# Side-chain changes in a minibinder against an Ilumatobacter PRC-barrel protein

The target was a PRC-barrel domain-containing protein from Ilumatobacter.

Target sequence: MTMSINEIPRNPSESYTGHEVIGSDGETVGKVTDVVYDDTTNQPTWLVVKPGFLRAEHYAPVEGSYTTEDGNIVLPFDKQWLKAAPVASGDHVMDSGLQRDLVHHYGRSVD

Starting minibinder: SSAAEEAEYEAFLAAMRRRRELLERLKSLPPEEWEAVFDEELRRIEAEPGNPPYAEMFRRGREALYNVARRLQQ

Backbone model:
Amino acid sequence: MTMSINEIPRNPSESYTGHEVIGSDGETVGKVTDVVYDDTTNQPTWLVVKPGFLRAEHYAPVEGSYTTEDGNIVLPFDKQWLKAAPVASGDHVMDSGLQRDLVHHYGRSVD
Amino acid sequence: SSAAEEAEYEAFLAAMRRRRELLERLKSLPPEEWEAVFDEELRRIEAEPGNPPYAEMFRRGREALYNVARRLQQ
């Protein structure tokens, strides 16, 4: 029960956690289990997405995603692209090395 | 360096915003116009100074973007 938890709610967090995530290919990827925020701007930056079989969680960028009228979050990447992303650690910490790897994964090239 | 990494991340965010803006433009157009609009935007990205690192994301993601645009037009 820390006072920092009672700060003004960040609307994007309430719009993401628990929602279904759809790949650009129309495939259901999983559900959002957490949201990573930028420490300086307090803006949401990454979604943590968990497939529905106790599978590894993956990060997807908030920027460029779209929310449908049904409340689903559509990524601009297909399911396979997302599932190839670096696996989320259990504490969902985003350090600069991991962020760089994610940016490379989504934004530059794939092998 | 830390400054270079921040610049790269900001460029990635800018690229993702451009991709969403492109999606919005495609949604407002008939599909037969999509190739021309997409190609024009890709050429603009490729022409930007600094050997733009995110052109491949746009190229690779062409069909994915069309799939989303098609879905949103329904």
């Amino acid at each position: 029960m820390t006072m920092s938890i009672n700060e003004i709610p960040r609307n994007p967090s309430e719009s993401y956690t628990g929602h279904e995530v759809i790949g650009s290919d129309g495939e259901t990827v999983g559900k959002v289990t957490d949201v990573v925020y930028d420490d300086t701007t307090n803006q949401p930056t990454w979604l943590v997405v968990k497939p529905g079989f106790l599978r590894a969680e993956h990060y997807a960028p908030v920027e460029g995603s779209y929310t449908t009228e049904d409340g689903n979050i559509v990524l601009p990447f297909d399911k396979q692209w997302l599932k190839a992303a670096p696996v989320a650690s259990g504490d969902h910490v985003m350090d600069s090395g991991l962020q760089r790897d994610l940016v490379h994964h989504y934004g530059r090239s794939v092998d | 360096s830390s400054a270079a990494e921040e610049a790269e991340y900001e460029a990635f965010l800018a690229a993702m915003r451009r991709r969403r803006e492109l999606l919005e433009r495609l949604k407002s157009l008939p599909p037969e116009e999509w190739e021309a609009v997409f190609d024009e935007e890709l050429r603009r990205i490729e022409a930007e100074p600094g050997n733009p690192p995110y052109a491949e994301m746009f190229r690779r993601g062409r069909e994915a973007l069309y799939n989303v645009a098609r879905r949103l037009q329904q």

None of these binders was made or assayed, so all structures and effects on binding are computed predictions.

## 1. Position 71

Changing R to Y at position 71, in the binder's third helix, was predicted to stabilize the complex. The arginine had only grazed target D25 and G26, whereas the tyrosine packed against target I22 and V74. An aromatic ring probably suited these nonpolar strand residues better than a charged side chain. Binder L23 and K27 also gained contact with target Y66. This variant became the best design so far.

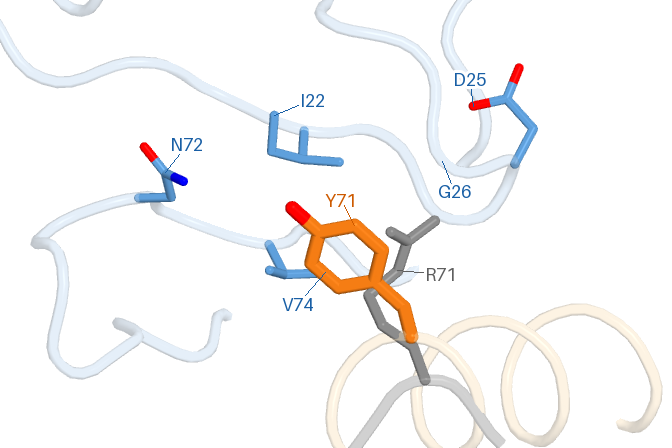
R to Y at position 71 near target I22, D25, G26 and V74, with the old side chain gray, the new one orange and target residues blue. Dashes in these pictures mark polar contacts in a single prediction; the text counts only contacts that most of the models share.

## 2. Positions 5 and 16

With E to Q at position 5 and M to F at position 16, both in the binder's first helix, the modelled interaction got weaker. Q5 gave up the salt bridge to target R100, although it hydrogen-bonded to the backbone of target S96. F16 kept methionine's contacts with target E63 and G64 but traded P76 and F77 for P61. Either the lost charge or the rigid ring could have been responsible, and neither change was kept.

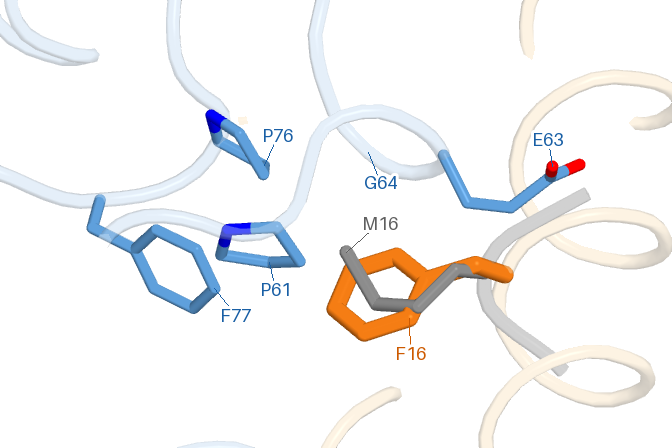
M to F at position 16, with target P61, E63, G64, P76 and F77.

## 3. Positions 12 and 16

F to Q at position 12, together with M to F at position 16, was predicted to destabilize the complex severely. The variant could not be placed reliably on the target and was discarded. Binder F12, in the first helix, had rested against target P61, V103, Y106 and G107. Because the previous variant still docked with F16, suspicion fell on the polar glutamine facing this largely nonpolar patch.

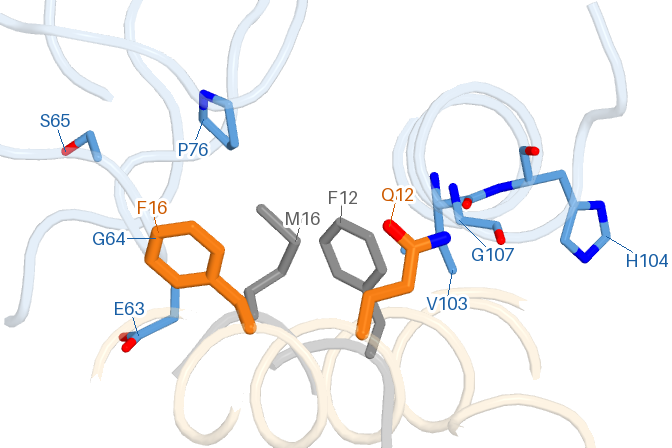
M to F at position 16 and F to Q at position 12, laid onto the earlier design's pose near target E63, P76, V103 and G107.

## 4. Position 12

Predicted binding was greatly reduced by F to Y at position 12. The tyrosine still met target V103, Y106 and G107 but lost P61, and binder L23 lost contact with target Y66. Only a hydroxyl had been added, suggesting that the site had little room for extra bulk or a buried polar group. F12 stayed.

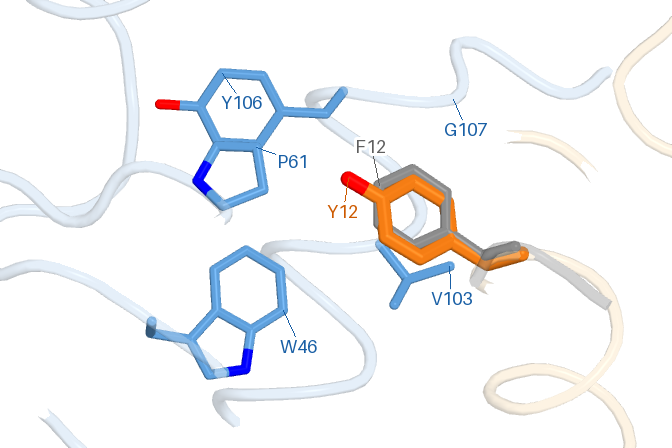
F to Y at position 12, with target W46, P61, V103, Y106 and G107.

## 5. Position 16

The change of M to S at position 16 was predicted to weaken binding. Methionine had stretched across target E63, G64, P76 and F77, while serine reached only E63. A long, flexible, nonpolar side chain appeared to cover these loops better, so M16 was retained.

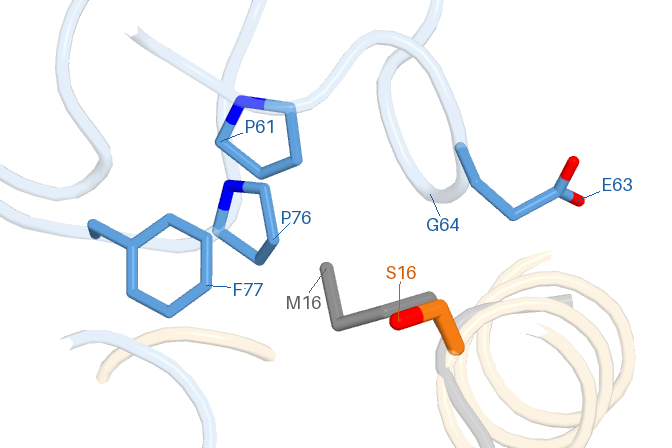
M to S at position 16, with target P61, E63, G64, P76 and F77.

## 6. Positions 5 and 67

This step combined E to Y at position 5 with N to Q at position 67, in the third helix, and the modelled interaction got much weaker. Y5 lay against target S96, Q99 and R100 and hydrogen-bonded to Q99, but the salt bridge was gone. Binder residue 67 only brushed the target's S24 loop in either form. Elsewhere, binder M16 lost target P76 and binder L23 lost target Y66. The cost could not be assigned to either change, and both were dropped.

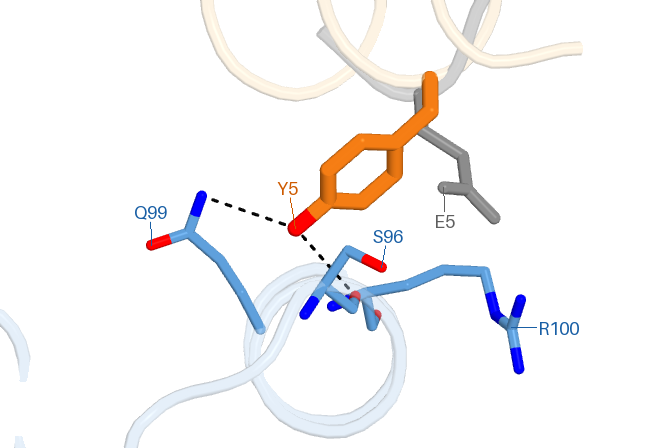
E to Y at position 5, with target S96, Q99 and R100.

## 7. Position 9

After Y to F at position 9, in the first helix, predicted binding was essentially unchanged. The phenylalanine preserved the packing against target W46, Q99 and V103 and added T45. The ring therefore seemed to matter more than its hydroxyl. With no clear gain, Y9 remained.

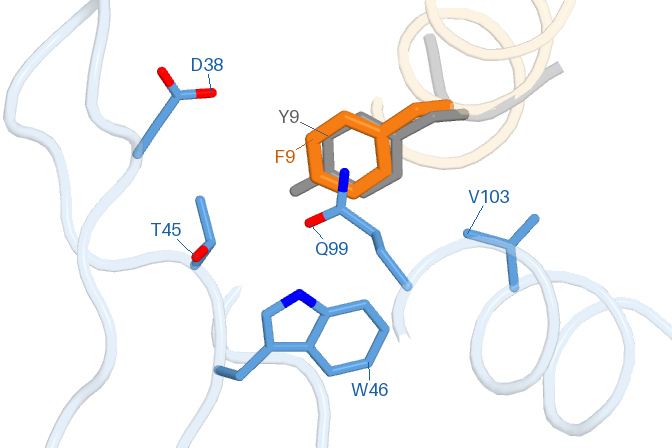
Y to F at position 9, with target T45, W46, Q99 and V103.

## 8. Positions 12 and 71

Pairing F to Q at position 12 with Y to R at position 71 was predicted to weaken binding drastically. No reliable binding arrangement emerged, and the pair was rejected. The changes removed the binder's rings from both the target's P61/V103 patch and its I22/V74 patch. Since the starting design had docked with R71, the failure to dock pointed again to the loss of F12.

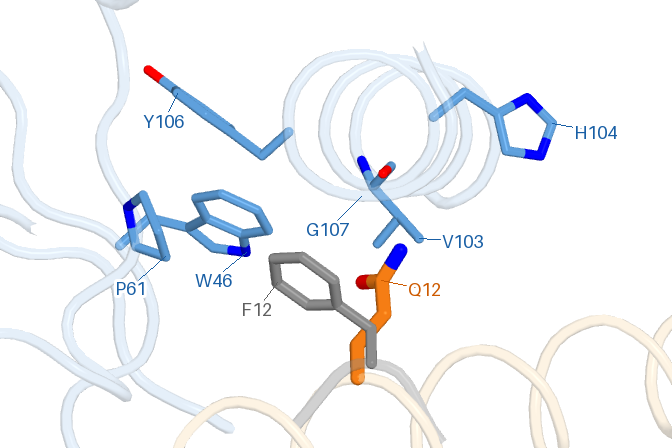
F to Q at position 12, laid onto the earlier design's pose near target P61, V103, Y106 and G107.

## 9. Positions 9 and 17

Y to V at position 9 and R to D at position 17, both in the first helix, were together predicted to destabilize the complex sharply. This variant also lacked a dependable placement and was set aside. Valine may have been too short to replace the ring against target W46, Q99 and V103. Aspartate may have been repelled by target E63, which the arginine had contacted. The two effects could not be separated.

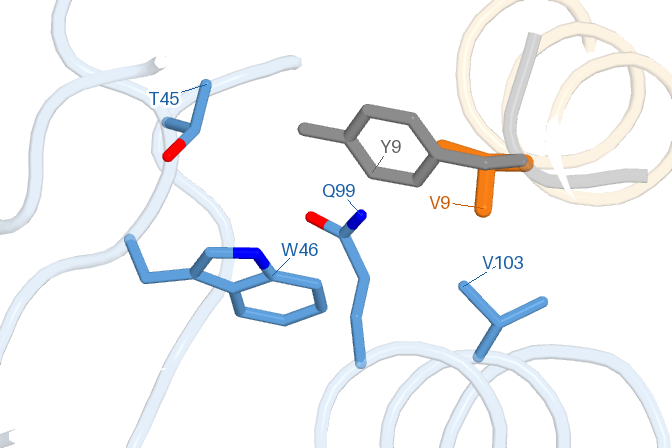
Y to V at position 9, with target T45, W46, Q99 and V103.

## 10. Position 54

Y to E at position 54, in the third helix, left predicted binding about the same. The tyrosine had touched target G107, whereas the glutamate made no lasting contact. Binder E8 gained target V103 and binder R20 gained target S65 and Y66, while binder R19 lost target P76. The ring appeared dispensable, but the change was not adopted.

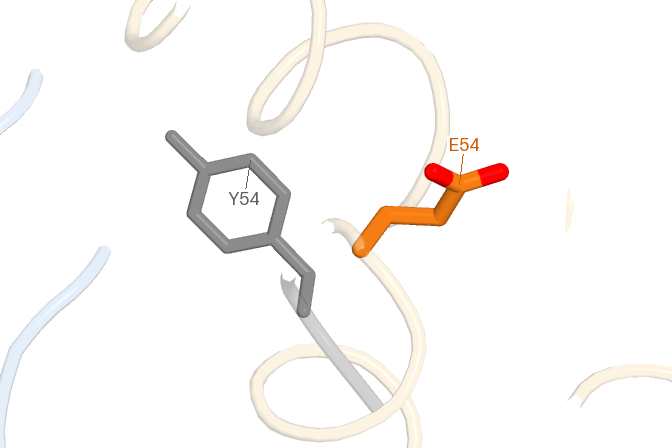
Y to E at position 54, with the old binder laid onto the new pose and no target residue close enough to be drawn.

## 11. Position 53

The modelled interaction was much the same with P to T at position 53, also in the third helix. Proline had skimmed target R108, and threonine skimmed target G107. Such marginal contact probably explained the tolerance, and P53 was left in place.

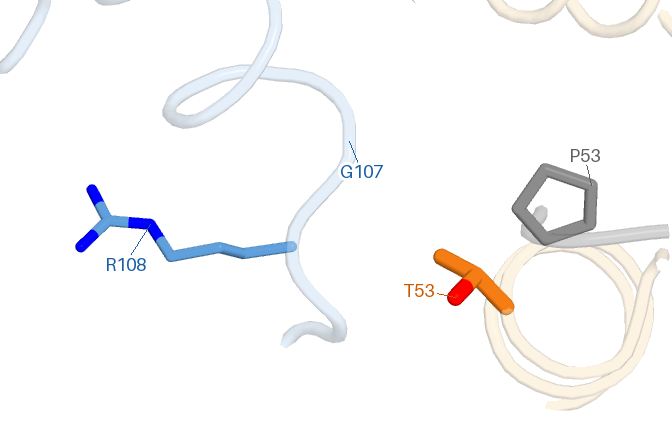
P to T at position 53, with target G107 and R108.

## 12. Position 72

Predicted binding was reduced by L to I at position 72, late in the third helix. Both residues packed against target Y66, so the contacts did not explain the difference. Isoleucine branches closer to the backbone and may have fitted the helix or the target ring less well. L72 was kept.

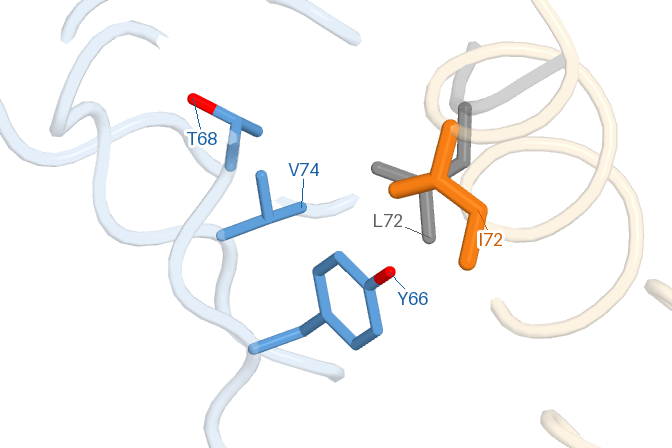
L to I at position 72, with target Y66, T68 and V74.

## 13. Position 8

Changing E to H at position 8, in the first helix, made little difference to predicted binding. The glutamate's hydrogen bond to target H104 disappeared, and the histidine made only glancing contact with target V103. That bond seemed to contribute little. The best design so far retained E8.

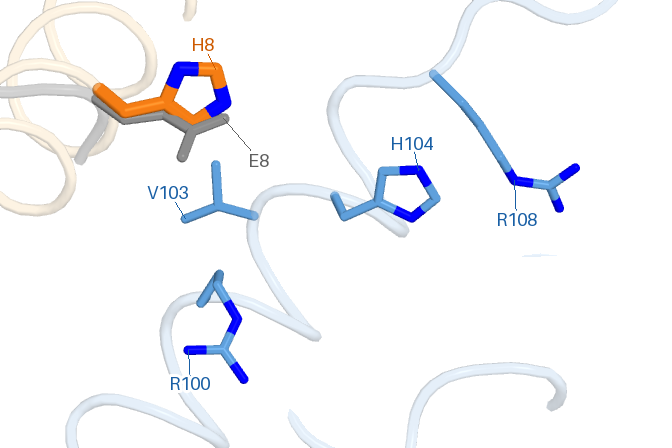
E to H at position 8, with target R100, V103, H104 and R108.

## 14. Position 27

With K to V at position 27, in the first helix, the modelled interaction got weaker. The lysine had both packed against target Y66 and hydrogen-bonded to it, while valine held no consistent contact. Lysine's length and polar tip probably let it engage both the ring and the hydroxyl of that tyrosine, and it stayed.

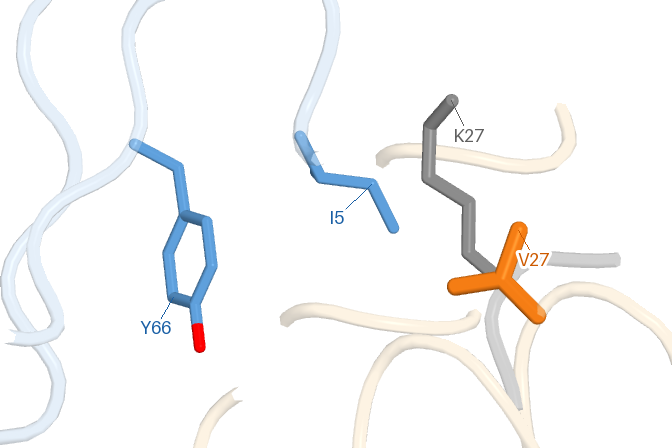
K to V at position 27, with target I5 and Y66.

## 15. Position 60

Predicted binding held roughly steady after R to G at position 60, in the third helix. The arginine had packed against target V110, whereas glycine only brushed target S109, V110 and D111. Contact with the end of the target chain thus appeared to add little. The change was not carried forward.

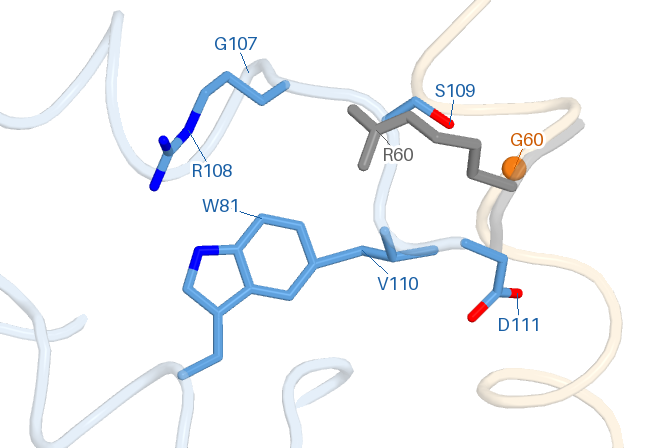
R to G at position 60, with target S109, V110 and D111.

## 16. Positions 5 and 60

E to S at position 5 with R to A at position 60 left predicted binding effectively unchanged. A60 still touched target V110, while S5 lost the salt bridge to target R100 and made only faint contact there. Unless the changes offset each other, the bridge was not essential, and its loss alone was unlikely to explain steps 2 and 6. Neither change was retained.

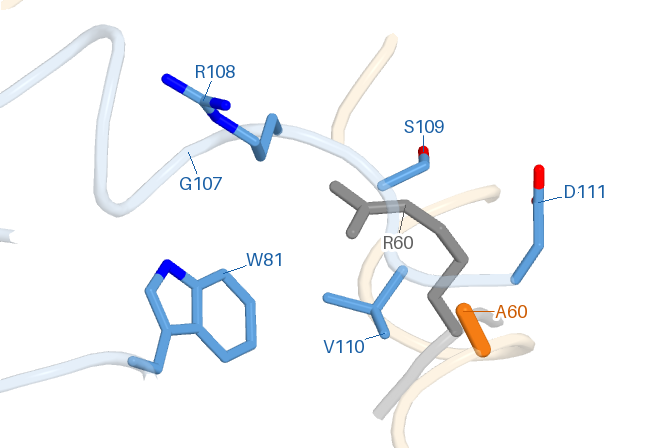
R to A at position 60, with target W81, S109, V110 and D111.

## 17. Positions 54 and 60

The combination of Y to V at position 54 and R to T at position 60 was predicted to strengthen binding. V54 lost the tyrosine's contact with target G107, and T60 left target V110 to sit lightly by G107 and R108. Binder E8 gained target V103, and binder R20 gained packing on target Y66 and a hydrogen bond to the S65 backbone.

The same shifts had brought no benefit in step 10, so the contacts did not account for the gain, and neither change could be credited alone. Both were carried into the new best design so far.

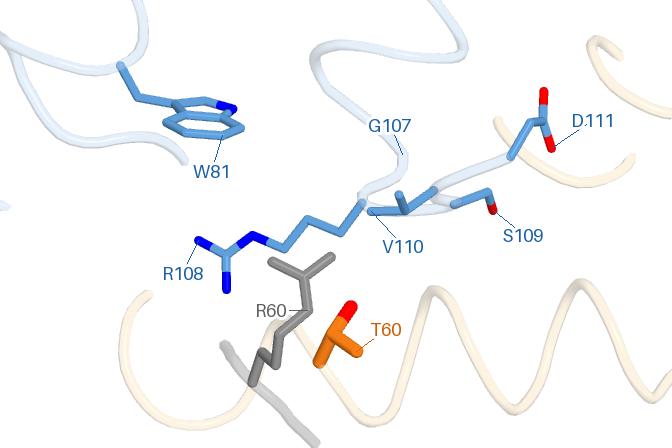
R to T at position 60, with target G107, R108 and V110.

## 18. Positions 1 and 57

Predicted binding was reduced by S to E at position 1, at the binder's N terminus, together with M to F at position 57, in the third helix. E1 packed against target S96 and F57 against target G107, where the original residues had made only slight contact. Binder E8, however, lost target V103. Closer contact at these edges may have disturbed the fit elsewhere, but the cause was unresolved. Both changes were discarded.

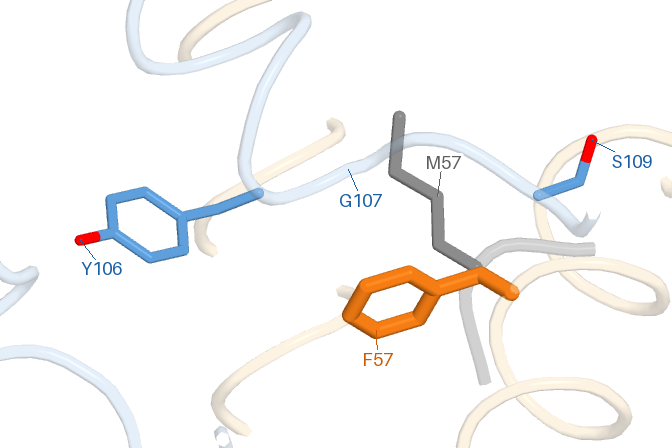
M to F at position 57, with target Y106, G107 and S109.

## Final design and target preferences

The best design overall came from step 17 and carried Y71, V54 and T60. Its predicted binding was greatly improved over the start, and its interface was modelled with confidence.

Final minibinder: SSAAEEAEYEAFLAAMRRRRELLERLKSLPPEEWEAVFDEELRRIEAEPGNPPVAEMFRTGREALYNVARYLQQ

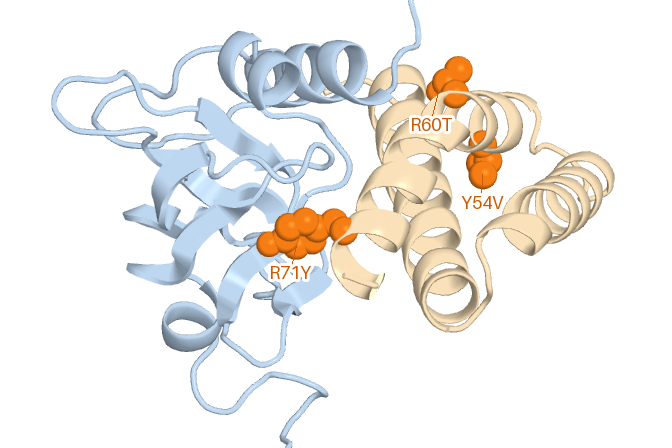
The whole final complex, with the target pale blue, the binder pale orange and side chains that differ from the start as orange spheres.

The predictions favored an interface carried by the binder's first helix and the end of its third. Position 12 needed phenylalanine against target P61, V103, Y106 and G107. Position 9 accepted either tyrosine or phenylalanine beside target Q99 and V103. Position 16 favored flexible, nonpolar methionine near target E63 and F77, with neighboring binder R17 forming a salt bridge to E63.

At position 71, tyrosine was preferred to arginine over target I22 and V74. Target Y66 was surrounded by binder R20, L23, K27 and L72, and the predictions favored a long side chain with a polar tip at position 27 and leucine at position 72.

Binder positions 8, 53, 54 and 60 were more tolerant, with V54 and T60 favored as a pair, and the salt bridge from position 5 appeared optional. The predictions argued against polar groups at position 12, short side chains at positions 16 and 27, and isoleucine at position 72. They also disfavored removing the ring at position 9 while reversing the charge at position 17.